# Designing against the tryptophan face of a plant cystatin

A tryptophan dominates this binding site. It stands in a loop at the edge of the target's β-sheet, and the starting binder surrounds it with side chains from two helices. The target is a cysteine proteinase inhibitor from Mesangiospermae, the flowering-plant group, and the sequence may be one domain of it. Inhibitors of this family, the cystatins, are known for blocking papain-like proteases with a conserved Gln-Val-Val-Ala-Gly loop, and that loop is part of the site here.

The binder is a minibinder of 88 residues. All structures and effects described here come from computation on modelled interfaces; none has been measured at the bench.

Target sequence: MASGGWQPIVAAENDKEVEDIGKFAVEEHNKEANAGLSFVRVVGGRTQVVAGVNYDLTISARDTAGVTGTYEARVWVKAWENFKKLTSFKRLY

Starting binder sequence: MTEEDLIEILEEMKEIAEESPSVESLFLRLISIILERAKEEAKNGFDEEEKELIRKMVEEMLRYFIKESPSSRRRLEKVFEKFERLSQ

Structure prediction before any mutation:
């Protein structure tokens, strides 16, 4: 495979579809990890075509102490199946 | 099916989706992402395994699109017939 197949998302921070996926990622992480992060914004991201599309997003979110952190989330999407799945979520510091 | 045929089908899907008020914006975004990937692959010599992956997704997306967009159904059925013919 050439290039690894990742493409940057142009102006991700102003993209409504990308914002909705970022919100989904934070909500799913909160459920899975019993966390209380509050979504702030998408900082940037990239996409990869697989069987569907993988989003790899850099997200700003606030923890329960009010501290803003930077996180990386991966979400696998197949809109034609009404399917989204959080596959990875981690803090980048 | 050639790389050019696959790209043509995706471009037709994108055009119809842009004109269809009932189409979810995420679905249109995914058509665009897959189309741009197909164009990039065509520049580098399209890997047969990746071409088959995209072809299969396009089939699934067309079946979904026909079901979810009654106002565009006739146009989409023509695109699907073309897709099937080119896929022999």
């Amino acid at each position: 495979m050439a290039s690894g197949g990742w493409q940057p998302i142009v102006a991700a921070e102003n993209d409504k579809e990308v914002e909705d996926i970022g919100k989904f990622a934070v909500e799913e992480h909160n459920k899975e990890a019993n966390a209380g992060l509050s979504f702030v914004r998408v900082v940037g991201g990239r996409t990869q075509v697989v069987a569907g599309v993988n989003y790899d997003l850099t997200i700003s979110a606030r923890d329960t102490a009010g501290v803003t952190g930077t996180y990386e989330a991966r979400v696998w999407v197949k809109a034609w199946e009404n399917f989204k799945k959080l596959t990875s979520f981690k803090r980048l510091y | 099916m050639t790389e050019e045929d696959l790209i043509e089908i995706l471009e037709e899907m994108k055009e119809i989706a842009e004109e269809s008020p009932s189409v979810e914006s995420l679905f249109l975004r995914l058509i665009s992402i897959i189309l741009e990937r197909a164009k990039e692959e065509a520049k580098n010599g399209f890997d047969e395994e990746e071409k088959e992956l995209i072809r299969k997704m396009v089939e699934e997306m067309l079946r979904y699109f026909i079901k979810e967009s009654p106002s565009s159904r006739r146009r989409l059925e023509k695109v699907f017939e073309k897709f099937e013919r080119l896929s022999q």

The tryptophan is target Trp80. In the starting model, binder helix 2 lays Leu26, Phe27, Leu30, Ile33 and Ile34 along target strand residues such as Val53 and Val77 and along Ala79 and Trp80. Arg29, on the same helix, forms salt bridges with target Asp15 and Glu17. Helix 3 brings Leu53 and Met57 to the target loop at Val50 to Gly52, while Glu60, Met61 and Tyr64 meet Trp80. Each mutant below is compared with the parent, meaning the best design at that point.

## Helix 2 beside Glu17 and helix 3 beside Met1

The first mutant changes binder Ser25 to Pro, near the start of helix 2. It shows a predicted gain and becomes the parent. Ser25 hydrogen-bonds to target Glu17 and packs against it; Pro25 keeps the packing but gives up the hydrogen bond. The contacts alone therefore don't account for the gain. A likely reason is that proline, which is well tolerated in the first turn of a helix, stiffens the binder there.

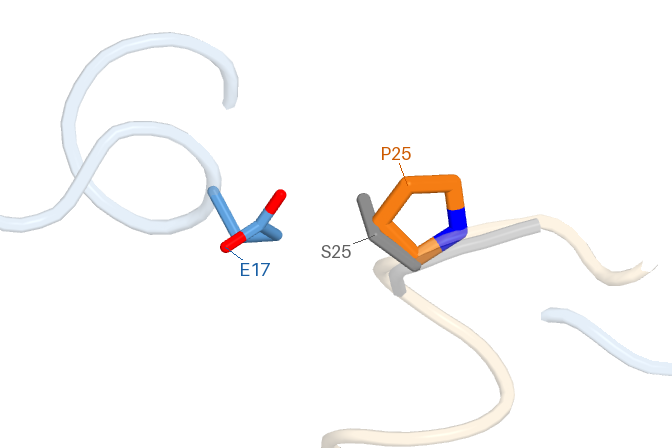
Binder Ser25 to Pro, with the old side chain in gray, the new one in orange and target Glu17 in blue. These views use one predicted model apiece and draw its polar contacts as dashes; the text counts only contacts that most of the models share.

The next mutant carries Glu49 to Phe, near the start of helix 3. Its predicted binding is much weaker, and the parent stays. Glu49 has no steady contact with the target, and Phe49 makes only marginal contact with target Met1. A large nonpolar ring with so little to bury against is probably a poor exchange for a charged side chain that sits comfortably in water, though the contacts don't explain the full size of the loss.

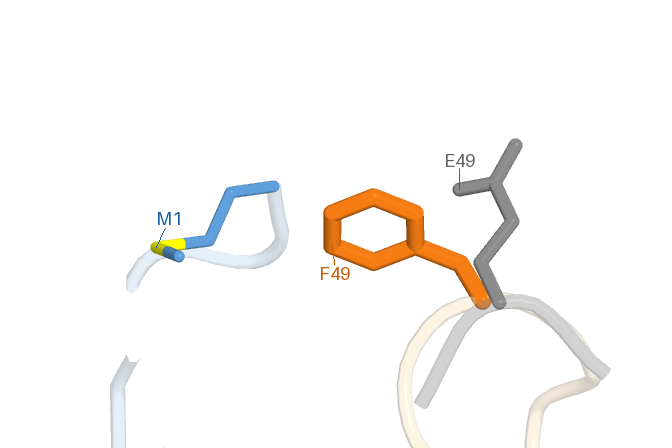
Binder Glu49 to Phe, shown with target Met1.

Two replacements come together in the next mutant: Leu26 to Met on helix 2 and Met61 to Val on helix 3. It falls far behind in the prediction, so neither is kept. In the parent, Leu26 packs against target Val77 and Ala79, and Met61 against Trp80. The mutant has no reliably modelled placement, so its new contacts can't be read. Valine is shorter than methionine and may reach Trp80 less well, but the pair doesn't show which replacement does the harm.

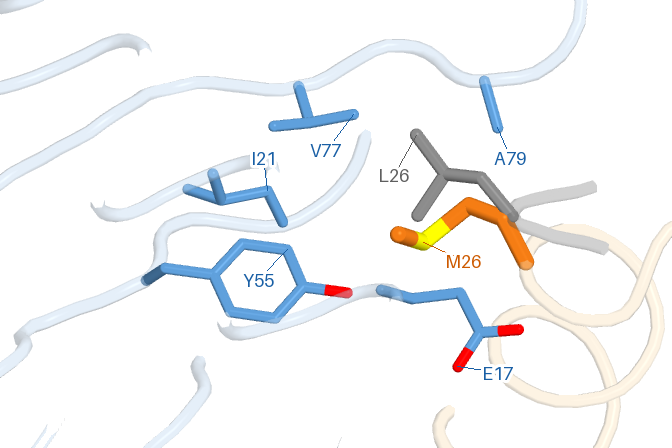
Binder Leu26 to Met, shown with target Glu17, Ile21, Tyr55, Val77 and Ala79.

Leu26 to Asn tests the same helix 2 position alone. A large loss of affinity is expected, and the parent is unchanged. The leucine's packing on target Val77 and Ala79 has no readable counterpart, because the model again fails to settle on a placement. The plain inference is that a polar amide is a poor substitute for an aliphatic side chain against two nonpolar neighbors.

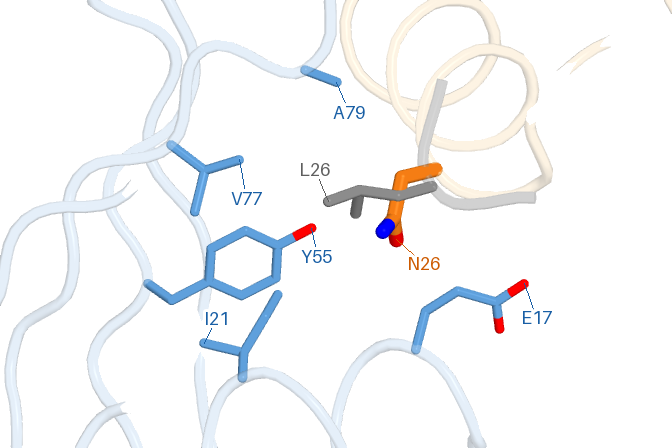
Binder Leu26 to Asn, shown with target Glu17, Ile21, Tyr55, Val77 and Ala79.

The following mutant combines Arg29 to Asp on helix 2 with Glu49 to Pro on helix 3. Predicted binding is far weaker, and both are dropped. Arg29 forms salt bridges with target Asp15 and Glu17, whereas Glu49 has no steady contact. No dependable contacts can be read for the mutant. An aspartate facing two acidic residues should be repelled, which probably contributes, but the proline changes at the same time and its share is unknown.

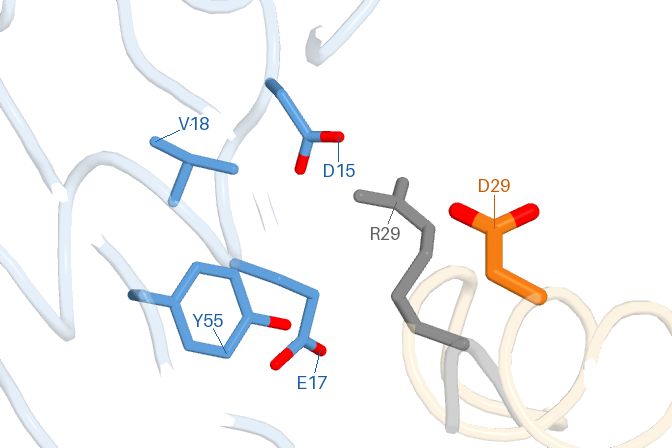
Binder Arg29 to Asp, shown with target Asp15, Glu17, Val18 and Tyr55.

Glu49 to Asp leaves predicted affinity essentially level, and the parent keeps its glutamate. Neither side chain has a steady contact with the target. The replacement preserves the negative charge and only shortens the side chain, so a flat result is unsurprising at a position that does little direct work.

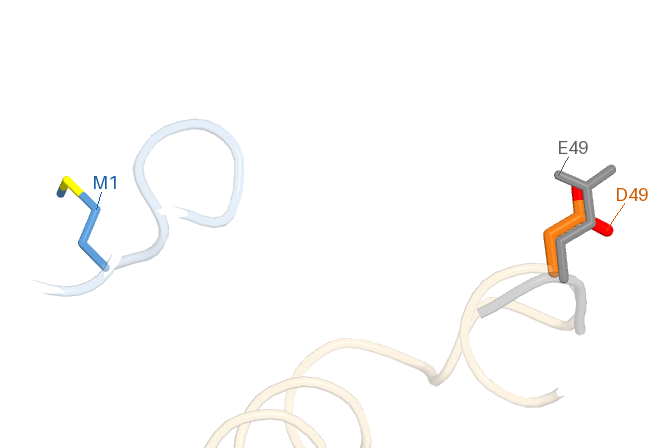
Binder Glu49 to Asp, shown with target Met1.

## The Trp80 face and the Val50 to Gly52 loop

The next mutant pairs Leu30 to Phe, in the middle of helix 2, with Glu41 to Asn, toward that helix's end. It comes out behind in the prediction, and the parent stands. Leu30 packs on target Val53, Tyr55, Ala79 and Trp80; Phe30 keeps all four and adds Val77 and Lys78. Residue 41 has no steady contact before or after. Around the new ring, however, binder Phe27 loses its packing on Ala79 and Trp80, and Leu26 exchanges Val77 for Glu17. The larger side chain seems to gain its contacts at its neighbors' expense, though the second replacement leaves some doubt.

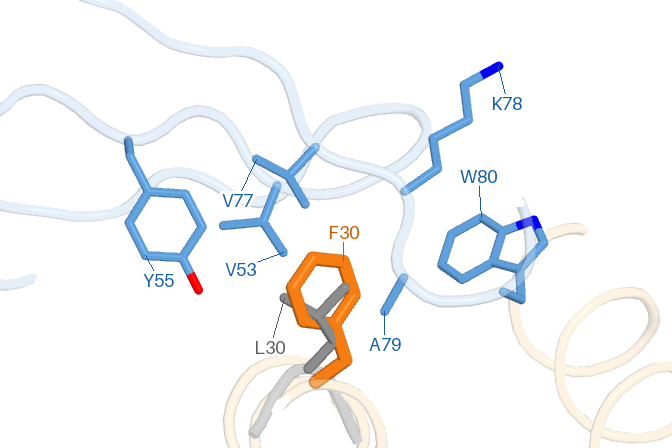
Binder Leu30 to Phe, shown with target Val53, Tyr55, Val77, Lys78, Ala79 and Trp80.

On helix 3, Met57 to Leu gives a predicted loss and is not adopted. Met57 packs on target Val50, Ala51, Gly52 and Trp80, while Leu57 holds only Ala51 and Trp80. Nearby, Phe27 loses Ala79, Ile34 loses Trp80 and Leu53 loses Ala51. Leucine is shorter than methionine, and it probably covers less of the loop while bringing no new kind of interaction.

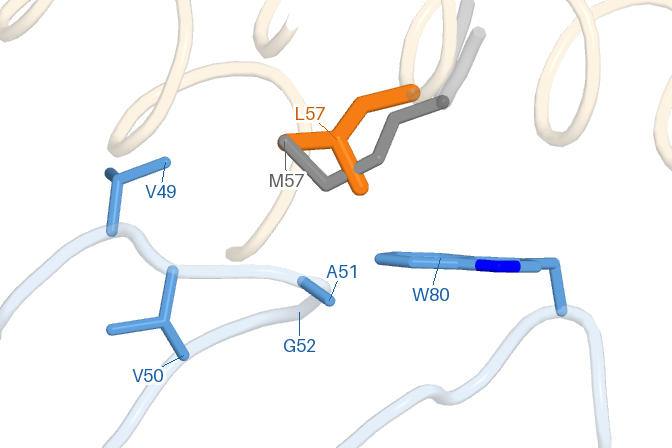
Binder Met57 to Leu, shown with target Val49, Val50, Ala51, Gly52 and Trp80.

Phe27 to Gln and Leu30 to Phe, both on helix 2, are made together in the next mutant. Affinity is expected to fall sharply, and neither is carried forward. In the parent, Phe27 packs on target Ala79 and Trp80, beside Leu30's contacts with Val53, Tyr55, Ala79 and Trp80. The mutant's placement is too uncertain for its contacts to be read. Losing an aromatic ring next to Trp80 in favor of a polar amide is a plausible cause, but the two effects are not separated here.

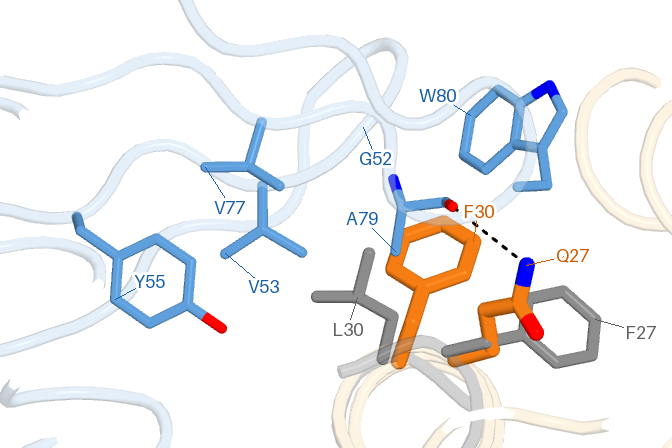
Binder Leu30 to Phe and Phe27 to Gln, shown with target Gly52, Val53, Tyr55, Val77, Ala79 and Trp80.

Leu53 to Lys, on helix 3, brings no clear change in predicted binding, and the parent keeps leucine. Leu53 packs on target Val50 and Ala51; Lys53 has no steady contact, and neighboring Met57 also loses Val50. Those losses would suggest a penalty, so the contacts don't explain the level result. Perhaps the charged lysine is simply at ease in water.

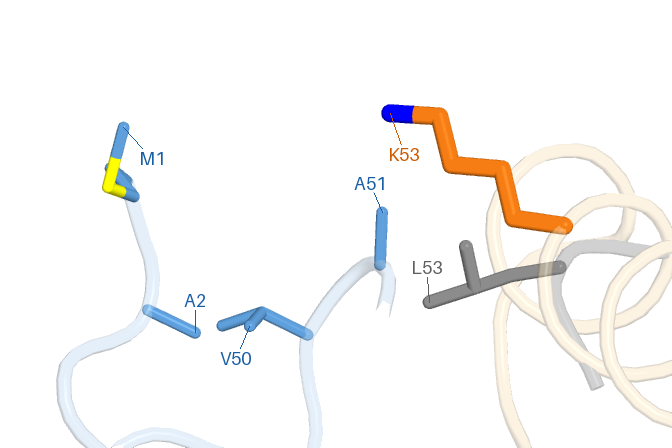
Binder Leu53 to Lys, shown with target Met1, Ala2, Val50 and Ala51.

Back on helix 2, Arg29 to Lys is predicted to bind about as well as the parent, which remains in place. Arginine's salt bridges reach both target Asp15 and Glu17. Lysine keeps the one to Asp15 and packs on Glu17, where Leu26 also gains packing. The retained positive charge beside two acidic residues is the likely reason so little changes.

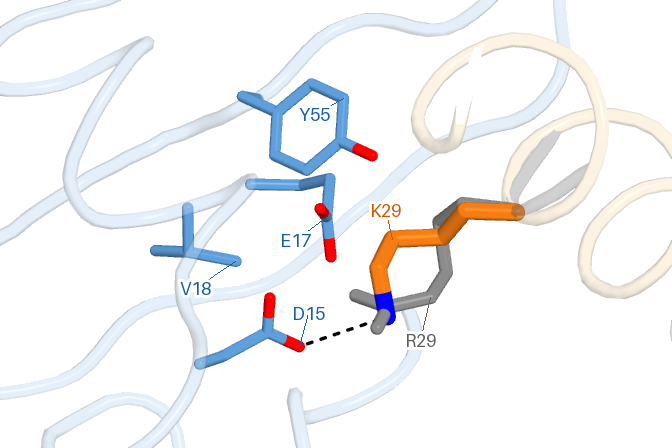
Binder Arg29 to Lys, shown with target Asp15, Glu17, Val18 and Tyr55.

Phe27 to Trp, at the position facing target Trp80, produces a large predicted loss, and phenylalanine stays. Both side chains pack on Ala79 and Trp80, so the direct contacts look alike. Elsewhere, Leu26 loses target Val77 and Met57 gains Val49. The larger ring system of tryptophan may fit less well in this crowded spot, but the contact changes are modest beside the size of the loss.

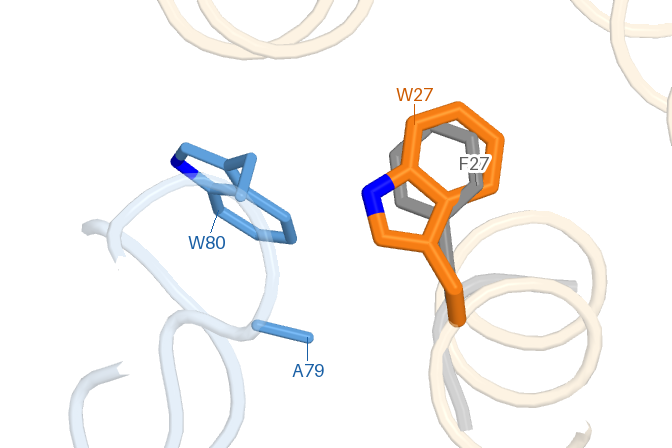
Binder Phe27 to Trp, shown with target Ala79 and Trp80.

Glu60 to Tyr, on helix 3, also concerns Trp80. Predicted binding becomes far weaker, and the glutamate is retained. Glu60 hydrogen-bonds to target Trp80 despite having a like charge, target Glu81, close by. Tyr60 removes that charge clash and packs on Trp80, but the hydrogen bond goes. Leu53 gains Trp80 and Arg29 gains Tyr55, while Leu26 loses Val77 and Ala79, and Leu30 loses Val53. The bulkier aromatic probably disturbs the aliphatic packing on helix 2.

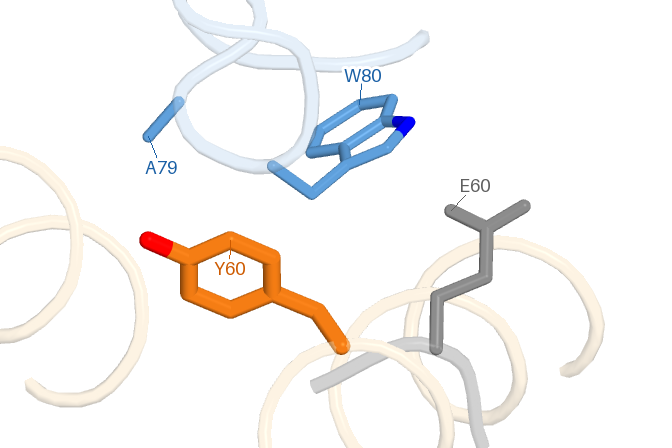
Binder Glu60 to Tyr, with the old binder laid onto the new pose, shown with target Ala79 and Trp80.

Met57 to Asn returns to the helix 3 position over the loop. This mutant comes out ahead in the prediction and becomes the parent, now carrying Pro25 and Asn57. The methionine's packing on Val50, Ala51, Gly52 and Trp80 gives way to side-chain hydrogen bonds to the backbone of target Val50 and Gly52. Leu53 exchanges Ala51 for Val49, Glu60 gains packing on Trp80, and Ile34 loses it. A polar amide seems well suited to a loop whose backbone offers polar groups.

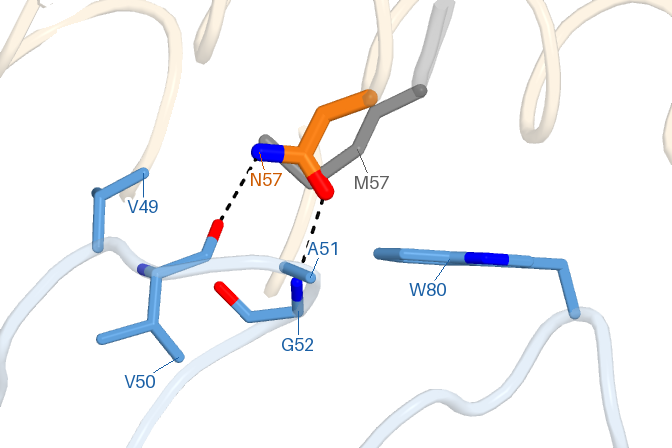
Binder Met57 to Asn, shown with target Val49, Val50, Ala51, Gly52 and Trp80.

Leu30 to Phe now appears by itself, in this newer parent. Weaker binding is predicted, and leucine remains. Leu30 packs on target Val53, Val77, Ala79 and Trp80; Phe30 keeps these and adds Gly52 and Lys78. Meanwhile Phe27 loses Trp80, and Glu60 loses its hydrogen bond to Trp80 along with its closeness to Glu81. With no partner replacement to confuse matters, the larger ring again appears to crowd out useful neighbors.

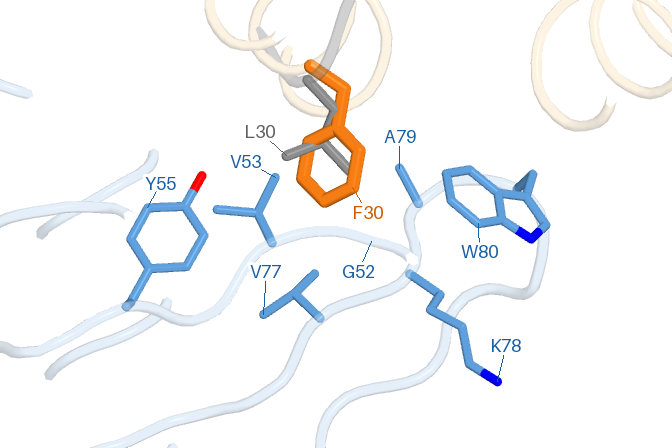
Binder Leu30 to Phe, shown with target Gly52, Val53, Tyr55, Val77, Lys78, Ala79 and Trp80.

Asn57 to Ser keeps a small polar side chain at the loop-facing position. It is expected to reduce affinity, and asparagine stays. Asn57 hydrogen-bonds to the backbone of both target Val50 and Gly52; Ser57 does so only to Gly52, though it also packs on Trp80. Leu30 gains Tyr55, Leu53 exchanges Val49 for Ala51, and Phe27 loses Ala79. Serine's shorter side chain probably can't serve both backbone sites.

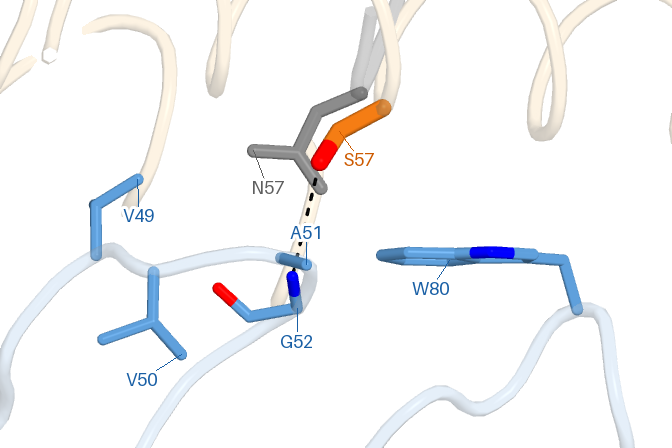
Binder Asn57 to Ser, shown with target Val49, Val50, Ala51, Gly52 and Trp80.

## The N-terminal segment of the target

The next mutant joins Arg37 to Glu and Glu40 to Arg, both in the later part of helix 2. Predicted binding is stronger, and both replacements enter the parent. Arg37 hydrogen-bonds to the backbone of target Gly5 and packs on Gly5 and Val49. Glu37 instead hydrogen-bonds to Ser3 and to the backbone of Gly4, packing on Ser3 and Val49. At position 40, a marginal contact with target Gln7 becomes real packing. Ile34 also gains Trp80, Glu50 gains Ser3, and Leu53 exchanges Val49 for Met1. The added polar contacts along this segment may explain the gain, but credit can't be divided between the two replacements.

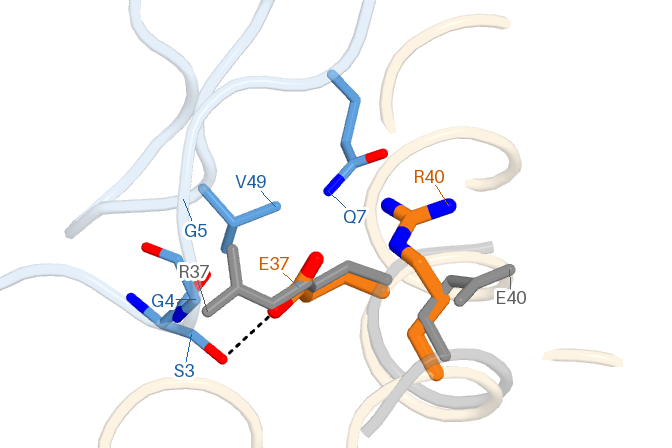
Binder Arg37 to Glu and Glu40 to Arg, shown with target Ser3, Gly4, Gly5, Gln7 and Val49.

Ile54 to Tyr, on helix 3, is predicted to make little difference, and isoleucine is kept. Ile54 packs on target Ser3; Tyr54 adds a hydrogen bond to Ser3 and packing on Val49. Leu26 gains Glu17, and Leu30 gains Val77 and Lys78. Against this, Glu37 loses its hydrogen bonds to Ser3 and the Gly4 backbone, and Glu50 loses its packing on Ser3. The new polar contact probably just replaces those already there.

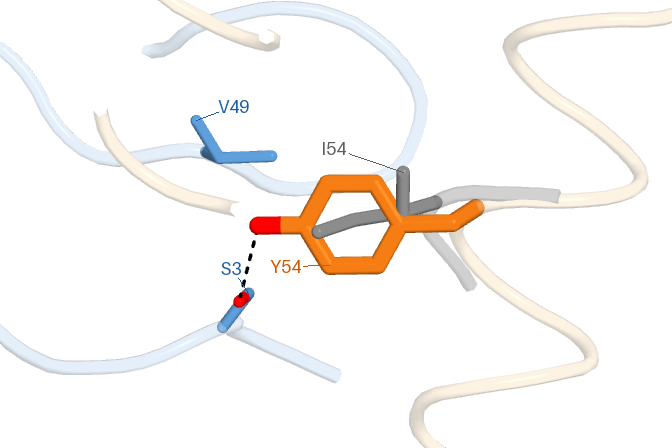
Binder Ile54 to Tyr, shown with target Ser3 and Val49.

Glu50 to Val, near the start of helix 3, likewise leaves predicted affinity about even, and the parent is unchanged. The glutamate packs on target Ser3 and hydrogen-bonds to the Gly4 backbone, whereas the valine only grazes Ala2 and Ser3. Leu53 gains target Val49, but Glu37 loses its hydrogen bonds to Ser3 and the Gly4 backbone, and its packing on Ser3. Valine can't replace the lost polar contact, so a penalty might be expected; the contacts don't explain why none appears.

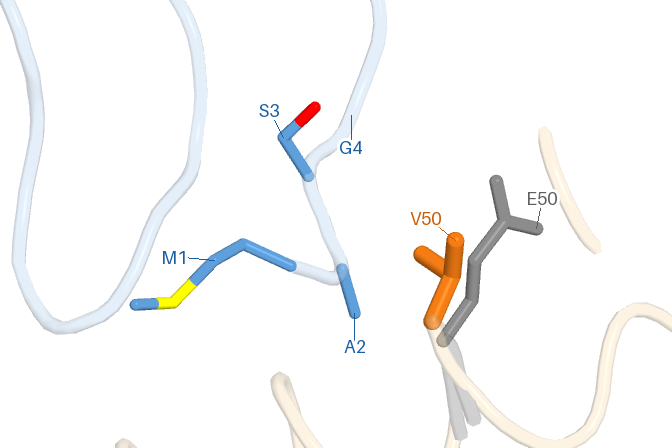
Binder Glu50 to Val, shown with target Met1, Ala2, Ser3 and Gly4.

The overall best design is therefore the parent carrying Ser25 to Pro, Met57 to Asn, Arg37 to Glu and Glu40 to Arg. Its predicted binding is far stronger than that of the starting design, and its interface is modelled with confidence.

Final binder sequence: MTEEDLIEILEEMKEIAEESPSVEPLFLRLISIILEEAKREAKNGFDEEEKELIRKNVEEMLRYFIKESPSSRRRLEKVFEKFERLSQ

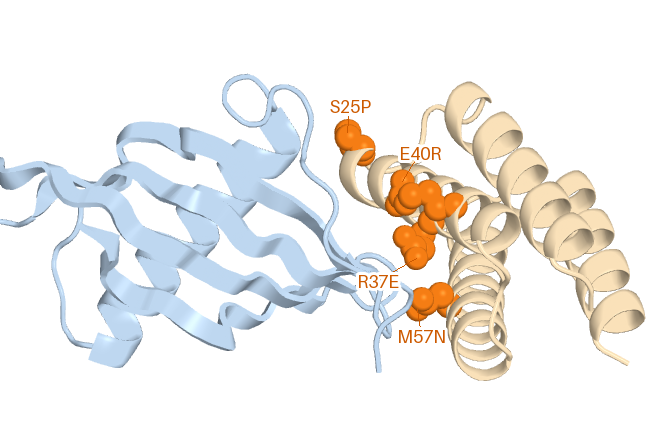
The whole final complex, with the target in pale blue, the binder in pale orange and the side chains that differ from the start as orange spheres.

## What this target wants from a binder

The predictions favor a nonpolar helix 2 face against target Val53, Val77, Ala79 and Trp80, with side chains of the right size. Position 26 favors leucine over asparagine; methionine there is unresolved because it was tried only alongside a change at 61. Position 27 favors phenylalanine over tryptophan, and glutamine is doubtful since it came with a second replacement. Position 30 favors leucine over phenylalanine, even though the larger ring touches more of the target. More contact at one residue is no help if its neighbors lose theirs.

Beside target Asp15 and Glu17, position 29 calls for a positive charge: arginine and lysine are predicted to do equally well, and an acidic residue is best avoided, though it was tested only in a pair. Proline is favored at position 25.

Over the Val50 to Gly52 loop, position 57 favors a polar side chain that can reach the backbone at two places. Asparagine is predicted to do better than methionine or serine, and leucine did worse than methionine. Near Trp80, glutamate at 60 is preferred to tyrosine despite the nearby Glu81.

Along the target's N-terminal segment, glutamate at 37 with arginine at 40 is favored as a pair. Positions 50 and 54 tolerate the replacements tried, as does 53, although its lysine was tested only before the later changes. Position 49 accepts either acidic residue, but a large exposed aromatic there is best avoided.